Shaping an antibody against a Marvinvirus HNH nuclease domain protein

The antibody covered a mixed surface on an HNH nuclease domain-containing protein from Marvinvirus: a short strand, loops bearing both charged and nonpolar side chains, and a helical patch with tryptophan, tyrosine and valine. All structures here were computed, so every effect on binding is a prediction and not a measurement.

Target sequence: MNEQRCTVLVRRRAGSLDPGLDEHSEYLPCEVCGKYAKNLERHHRQFRSRGGLWVPSNILLLCPVCHLSATEEREWTREYGMNVSERQVPEEVPVKLWHEPRMVCLHDDGSFTPAIL

Starting antibody variable domains: VH: EVQLLESGGGLVQPGGSLRLSCAASGFTGVTISDSWVRQAPGKGLEWVSSIYISSGSTYYADSVKGRFTISRDNSKNTLYLQMNSLRAEDTAVYYCARETKARDESGKYETVWGQGTTVTVSS VL: QAVLTQPASLSASPGASASLTCTLRSGISVSPNWIYWYQQKPGSPPQYLLRYLTDFFKQQGSGVPSRFSGSKDASANAGILLISGLQSEDEADYYCMIEHNADQVFGGGTKLTVL

The two are predicted to dock like this:
């Protein structure tokens, strides 16, 4: 999947809670903290240097603060599923979204489902 | 003015049923969840049930699972709690609470509480 | 063992600070958990004060004075509510809460007395 197609799906997922939003919206919520911003960044859960792909299961749309925290691999960001090792499959590693009480598995079609833990 | 207003409390015998309502008004942010939280006389807060708006998922405390049902009517902006097979230990003030988040860069999170409605289960 | 533990009571003088703790059960780390704080005065519903994840992820409730602040003590596995410049109207019950496996779990509450 190319970067542009992945970005469309990820932005659509990020706006899905709010029916007034779509992938073209200027402001979208950070997927982890829920802060609305226009400067959200596309974070590779599995780093590109470790084989991470442009696919919706590997990409989170994050505010700069959440993105920096995940890049620094802080304790809470690994527990939130924001970091995926090179030996893991991103679609199988649960993520904590700001609007869901349960962790979810992200799918490459841009959907997500409750994680079975 | 943001407001939650509970109703439907009262006196009921063990084994009886009640339906609580919570009318919401004045909210402008994104709703994350609606919840029921109860407080028995002289006791602390006890979570009862929640419904999450995005997924529609419902969750219940073990003490009420199978007896209580949470629901929403989006057209009326109203939260409900259907309580069946009531027991003396269900006697409490029942609060509704709504979690919201502002649609802006502040990301302002708020939980708003209603004033409560009293349920008394006694023979 | 309770999921959240709060001391039952705490006393402090007007103008002083009170530090209210909310300790998570062994096996549940404070680090990834938002710690929610609520104030309840006699005869009134609870009111949301604030929630805290980190110094960069924290949110004050509307109208809640800045003298109320949240933090964590990682070595104690605890959330902390600090109330500085105590006033008589701060006398209340204080509850912490976390979401754990989709459940909301409240602490037992701390009764703060301002003497």
């Amino acid at each position: 999947m190319n970067e542009q197609r992945c970005t469309v799906l990820v932005r659509r997922r990020a706006g899905s809670l709010d029916p007034g939003l779509d992938e073209h919206s200027e402001y979208l919520p950070c997927e982890v903290c829920g802060k609305y911003a226009k400067n959200l960044e596309r974070h590779h859960r599995q780093f590109r240097s470790r084989g991470g792909l442009w696919v919706p299961s590997n990409i989170l749309l994050l505010c700069p603060v959440c993105h920096l925290s995940a890049t620094e691999e802080r304790e809470w960001t690994r527990e939130y599923g924001m970091n995926v090792s090179e030996r893991q499959v991103p679609e199988e590693v649960p993520v904590k979204l700001w609007h869901e009480p349960r962790m979810v598995c992200l799918h490459d079609d841009g959907s997500f489902t409750p994680a079975i833990l | 003015e943001v407001q939650l207003l509970e109703s439907g409390g009262g006196l009921v015998q063990p084994g009886g049923s009640l339906r609580l309502s919570c009318a919401a008004s004045g909210f402008t942010g994104v709703t994350i969840s609606d919840s029921w939280v109860r407080q028995a006389p002289g006791k602390g807060l006890e979570w009862v049930s929640s419904i999450y708006i995005s997924s529609g998922s419902t969750y219940y405390a073990d003490s009420v699972k199978g007896r209580f049902t949470i629901s929403r009517d989006n057209s009326k902006n109203t939260l409900y709690l259907q309580m069946n097979s009531l027991r003396a230990e269900d006697t409490a003030v029942y609060y509704c609470a709504r979690e919201t988040k502002a649609r802006d860069e502040s990301g302002k999170y708020e939980t708003v509480w209603g004033q409560g409605t009293t349920v008394t289960v006694s023979s | 063992q309770a999921v959240l533990t709060q001391p039952a009571s705490l006393s402090a003088s007007p103008g002083a600070s009170a530090s209210l703790t909310c300790t998570l059960r062994s096996g549940i780390s404070v680090s990834p958990n938002w710690i929610y704080w609520y104030q309840q005065k006699p005869g009134s519903p609870p009111q949301y004060l604030l929630r805290y994840l980190t110094d960069f992820f924290k949110q004050q409730g509307s109208g809640v004075p800045s003298r109320f602040s949240g933090s964590k003590d990682a070595s104690a596995n605890a959330g902390i509510l600090l109330i500085s410049g105590l006033q008589s109207e701060d006398e209340a019950d204080y509850y912490c809460m976390i979401e754990h496996n989709a459940d909301q779990v409240f602490g037992g509450g701390t009764k703060l007395t301002v003497l």

The prefixes H: and L: mark the antibody's heavy and light chains, and residues without a prefix belong to the target. Numbering runs sequentially along each chain. Each candidate was made from the current lead, initially the starting design, and compared with it.

H:Y59F, in CDR-H2, ranked about the same as the start. Phenylalanine lay against the target loop residues P101 and R102 just as tyrosine had, suggesting that the hydroxyl contributed little. The substitution was not kept.

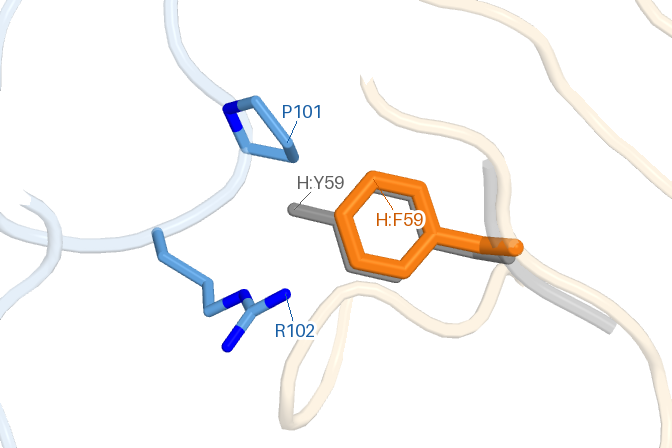
H:Y59F beside target P101 and R102, with the old side chain in gray, the new one in orange and target residues in blue. Only one of the repeated predictions is pictured each time, with dashes for its possible hydrogen bonds; the description keeps to bonds found in a majority of the models.

H:Y52V, in the same loop, also left the ranking about level and was set aside. Valine preserved the contact with target P101, so touching this proline did not appear to require a large aromatic ring.

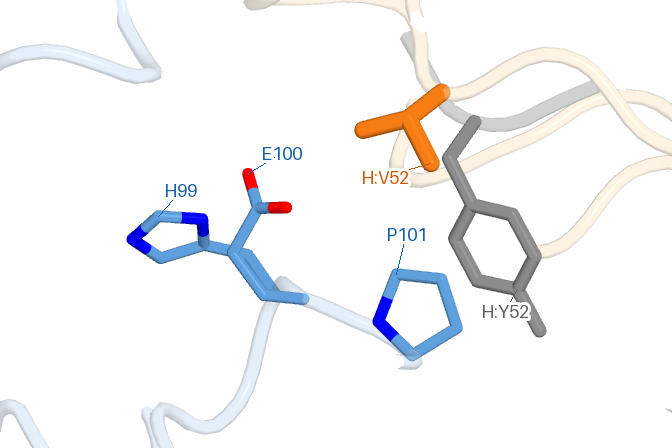
H:Y52V with target H99, E100 and P101.

H:Y59R brought a predicted loss. The tyrosine's packing against P101 and R102 gave way to a positive charge close to that of R102. Repulsion between the arginines, along with the lost packing, was the likely cost.

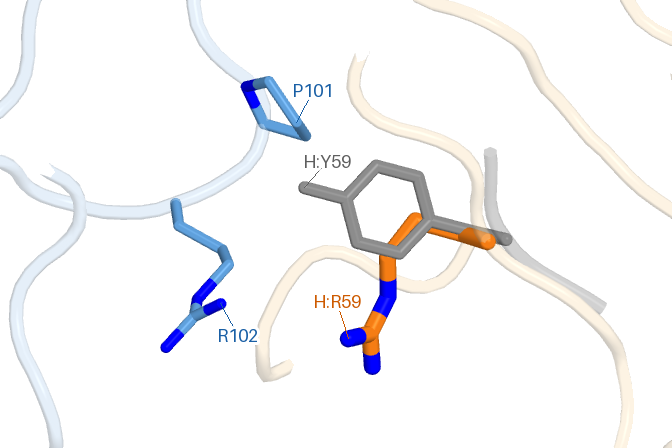
H:Y59R with target P101 and R102.

In CDR-H1, H:V30I made no appreciable difference. The longer side chain retained the contact with target L17 and also reached D18, but a hydrocarbon has little to offer a carboxylate. Valine stayed.

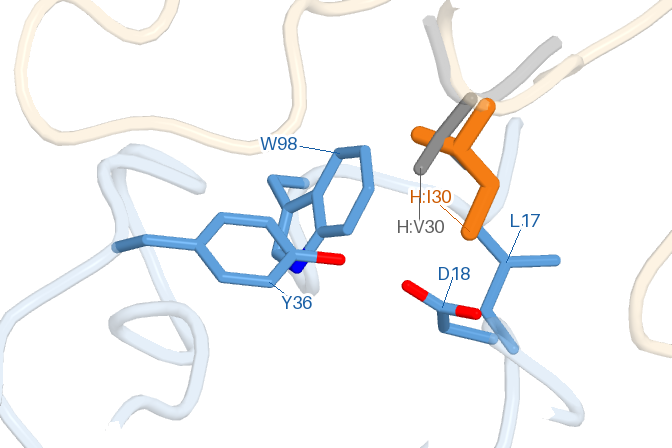
H:V30I among target L17, D18, Y36 and W98.

The candidate carrying H:I32K, also in CDR-H1, ranked alongside the current lead and did not replace it. Isoleucine had rested on target W98, and lysine touched both W98 and its neighbor H99. The methylene groups of lysine may have stood in for the nonpolar side chain.

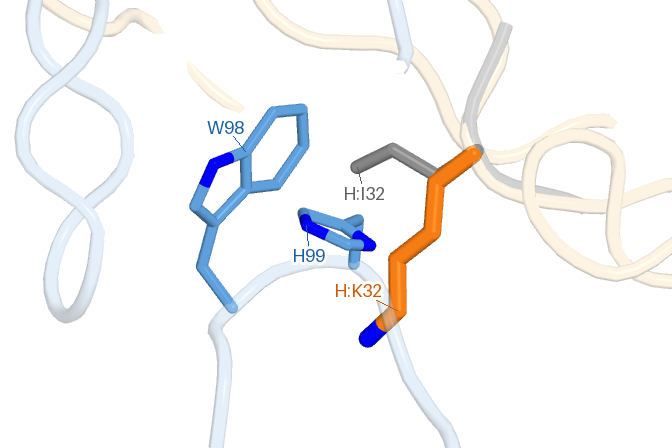
H:I32K with target W98 and H99.

H:R103F, in CDR-H3, ranked far worse. Phenylalanine still touched D18 and Y36 but could not reproduce arginine's salt bridge to D18. Next door, H:D104 lost its main-chain hydrogen bond to the Y36 backbone. Nonpolar contact was apparently a poor exchange for the charge pair.

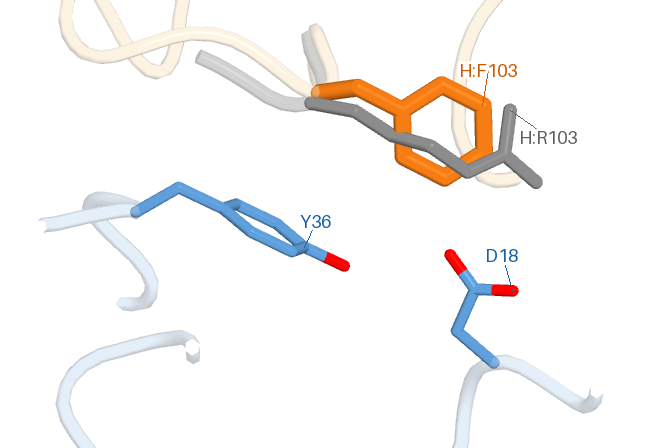
H:R103F with target D18 and Y36.

A predicted loss followed from H:T31Y in CDR-H1. Threonine and tyrosine each only grazed target L17, so the contacts did not explain the result.

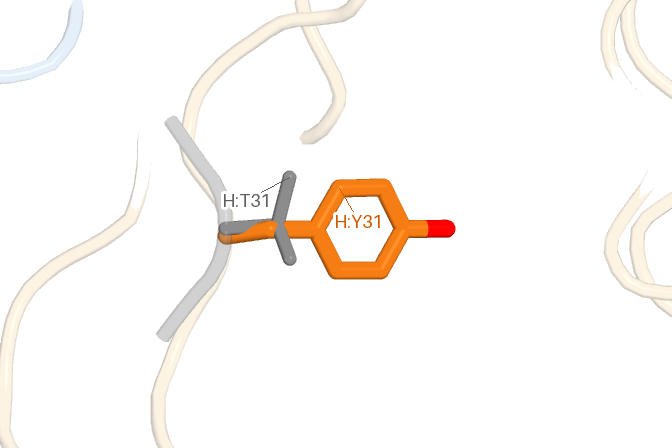
H:T31Y, with no target residue near enough to be drawn.

L:F57L, in CDR-L2, ranked better and became the current lead. Like phenylalanine, leucine nestled against C33 and the helical residues V65, C66 and W76. With the partners unchanged, the predicted gain may have come from a better fit of the smaller, more flexible side chain to this nonpolar patch. It came despite the loss of the backbone hydrogen bond between H:D104 and Y36.

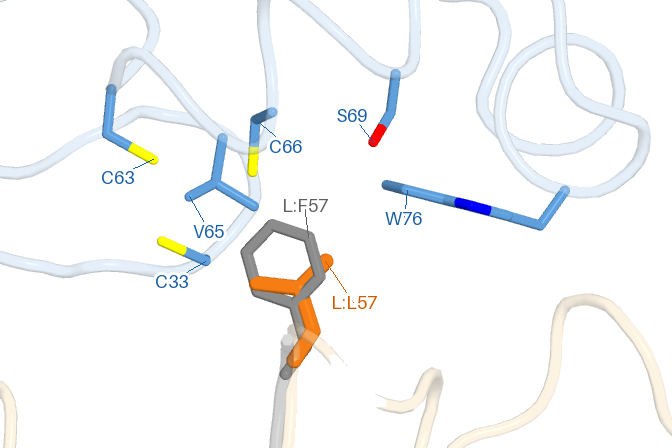
L:F57L among target C33, V65, C66, W76 and nearby residues.

L:W34M, in CDR-L1, was roughly neutral and was not carried forward. Tryptophan had brushed Y80, while methionine made no consistent contact with the target. Elsewhere, the H:D104 backbone bond returned, L:L53 reached Y80, and the contact with V65 passed from L:L57 to L:F56. These shifts yielded no net advantage.

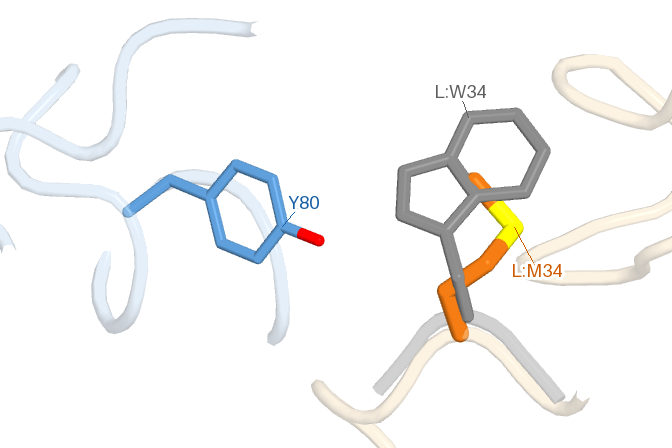
L:W34M near target Y80.

H:Y59Q produced a predicted gain and joined L:F57L in the current lead. Glutamine kept the contact with P101 but no longer lay against R102, which now formed a hydrogen bond with H:S57. A slim, neutral side chain may have left R102 free to make that bond. This would fit the earlier candidates, in which phenylalanine remained against R102 and arginine confronted it with a like charge.

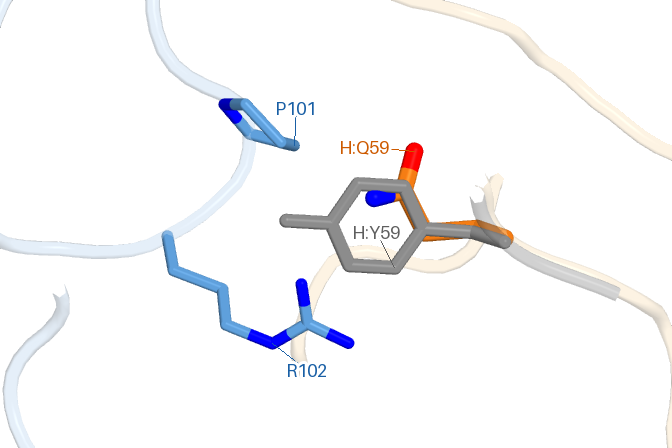
H:Y59Q with target P101 and R102.

With H:E105Y in CDR-H3, the predicted loss was large. Tyrosine maintained glutamate's contact with Y27 and added one with A37, while the hydrogen bond from H:S57 to R102 disappeared. The added bulk or the missing negative charge may have been responsible, but the contacts did not single out a cause.

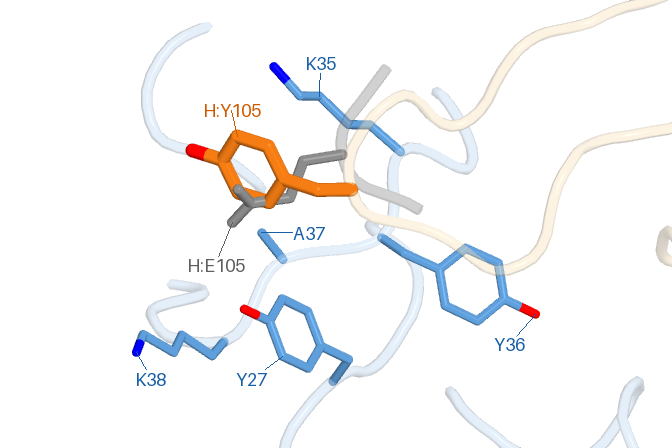
H:E105Y with target Y27, K35, Y36, A37 and K38.

L:A102W, in CDR-L3, ranked far worse than the current lead. Alanine had fitted against target P101 and R102, whereas tryptophan could not be placed reliably in the model. A space suited to a methyl group probably could not accommodate an indole ring.

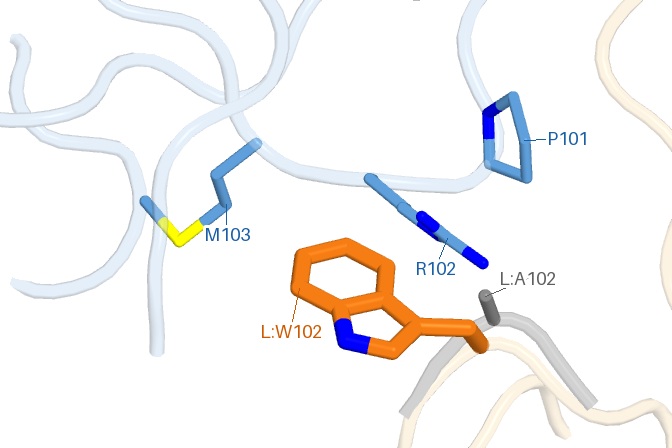
L:A102W with target P101, R102 and M103.

L:W34E caused a large predicted loss. Glutamate, like tryptophan, made only glancing contact with Y80, and L:L53 gained a contact with that residue, so the interface offered no clear explanation. Since methionine had been tolerated, the trouble may have been a charge in a position better suited to a nonpolar side chain.

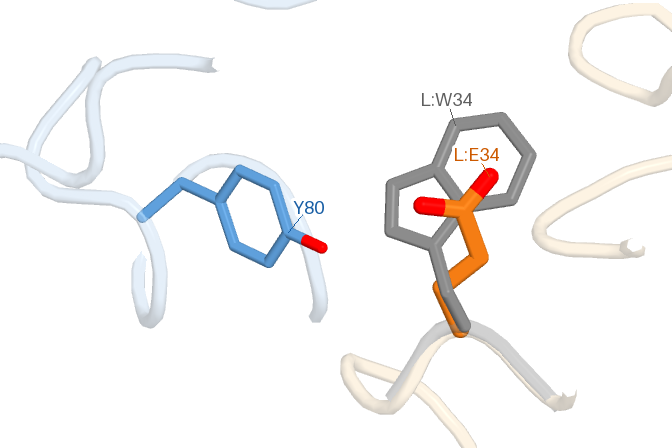
L:W34E near target Y80.

L:L57F, which restored the starting residue, ranked far worse. The ring met C33, V65, C66 and W76 as leucine had, and L:F56 regained its contact with V65. Leucine was thus preferred with either tyrosine or glutamine at H:59, presumably because of how it fitted among the same partners.

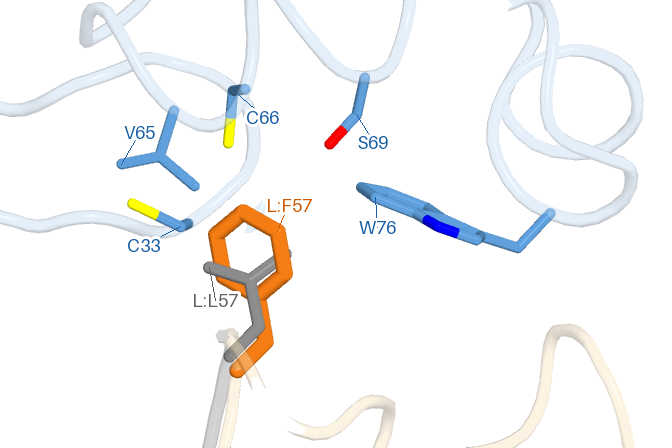
L:L57F among target C33, V65, C66, S69 and W76.

Shortening that side chain with L:L57V also gave a large predicted loss. Valine only skimmed C33, V65 and C66 and no longer reached W76. On the heavy chain, H:R103 lost its contact with Y36, and new contacts made by H:V30, H:I32 and H:E105 did not compensate. The patch appeared selective for size and shape, with valine too short and phenylalanine too bulky or rigid.

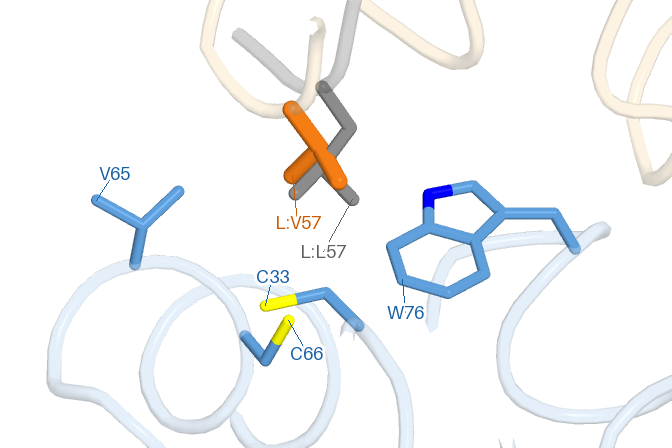
L:L57V among target C33, V65, C66 and W76.

H:K101M, in CDR-H3, ranked better and was added to the current lead. Lysine had donated a hydrogen bond to the C33 backbone while lying against G34 and W98. Methionine gave up that bond, kept the packing and also reached Y36. A flexible nonpolar chain plausibly suited these aromatic neighbors, and it avoided the cost of drawing a charged group partly out of water.

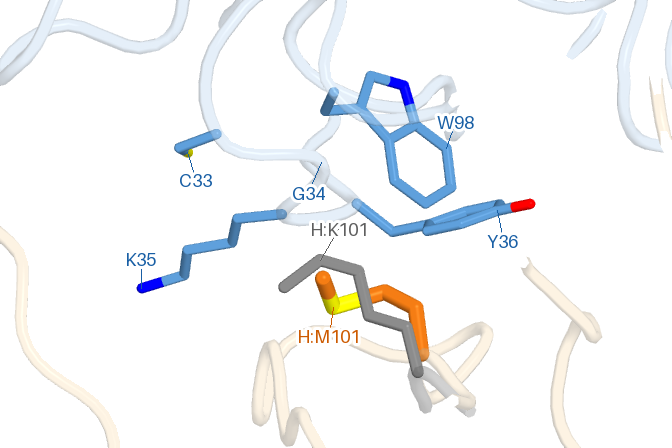
H:K101M with target C33, G34, K35, Y36 and W98.

The H:R103Y candidate ranked worse. Tyrosine stayed against Y36, but the salt bridge to D18 was gone, as was the hydrogen bond from H:S54 to E100. A new salt bridge between L:E99 and target K96 did not make up the difference. Both aromatic replacements at H:103 had removed the pairing with D18, which suggested that arginine's charge mattered there.

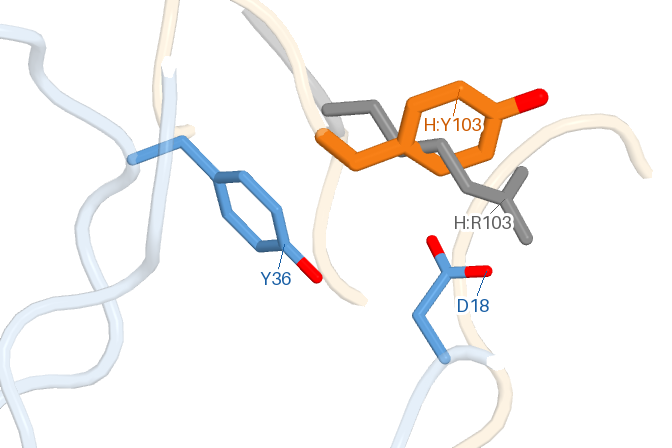
H:R103Y with target D18 and Y36.

The best design overall carried H:Y59Q/H:K101M/L:F57L. It ranked far better than the start, and its interface was modeled with confidence.

Final antibody variable domains: VH: EVQLLESGGGLVQPGGSLRLSCAASGFTGVTISDSWVRQAPGKGLEWVSSIYISSGSTQYADSVKGRFTISRDNSKNTLYLQMNSLRAEDTAVYYCARETMARDESGKYETVWGQGTTVTVSS VL: QAVLTQPASLSASPGASASLTCTLRSGISVSPNWIYWYQQKPGSPPQYLLRYLTDFLKQQGSGVPSRFSGSKDASANAGILLISGLQSEDEADYYCMIEHNADQVFGGGTKLTVL

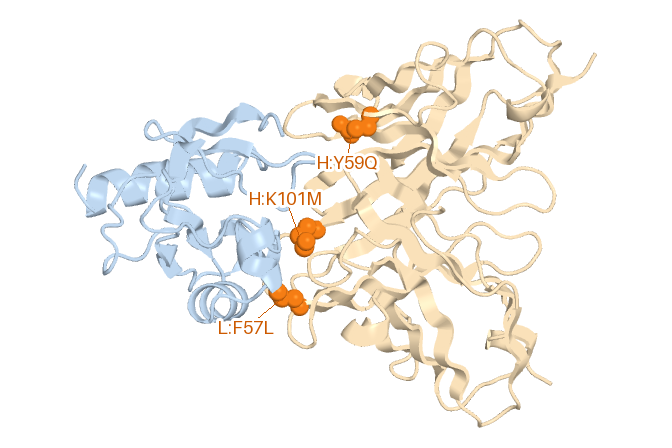
The whole final complex, with the target in pale blue, the antibody in pale orange and side chains that differ from the start as orange spheres.

Taken together, the predictions favored well-fitted nonpolar side chains on this target's hydrophobic patches. Leucine was preferred at L:57, against C33, V65, C66 and W76, and methionine at H:101, against G34, Y36 and W98. Among the charged residues, they favored arginine at H:103, paired with D18, and glutamate at H:105, which formed a hydrogen bond with Y27 in the final model. Along the target loop from E100 to R102, they favored neutral glutamine at H:59 and small alanine at L:102. The final interface also included hydrogen bonds from H:S54 and H:S55 to E100 and the packing of L:P32 against E79 and Y80, although those positions were never varied.

Positions H:30, H:32 and H:52 tolerated the substitutions tried without benefiting from them. The changes to avoid, according to the models, were a positive charge at H:59, aromatic rings at H:31, H:103, H:105 or L:102, a negative charge at L:34, and either a shorter or a bulkier residue in place of leucine at L:57. Matching the local shape and charge appeared to matter more than touching additional target residues.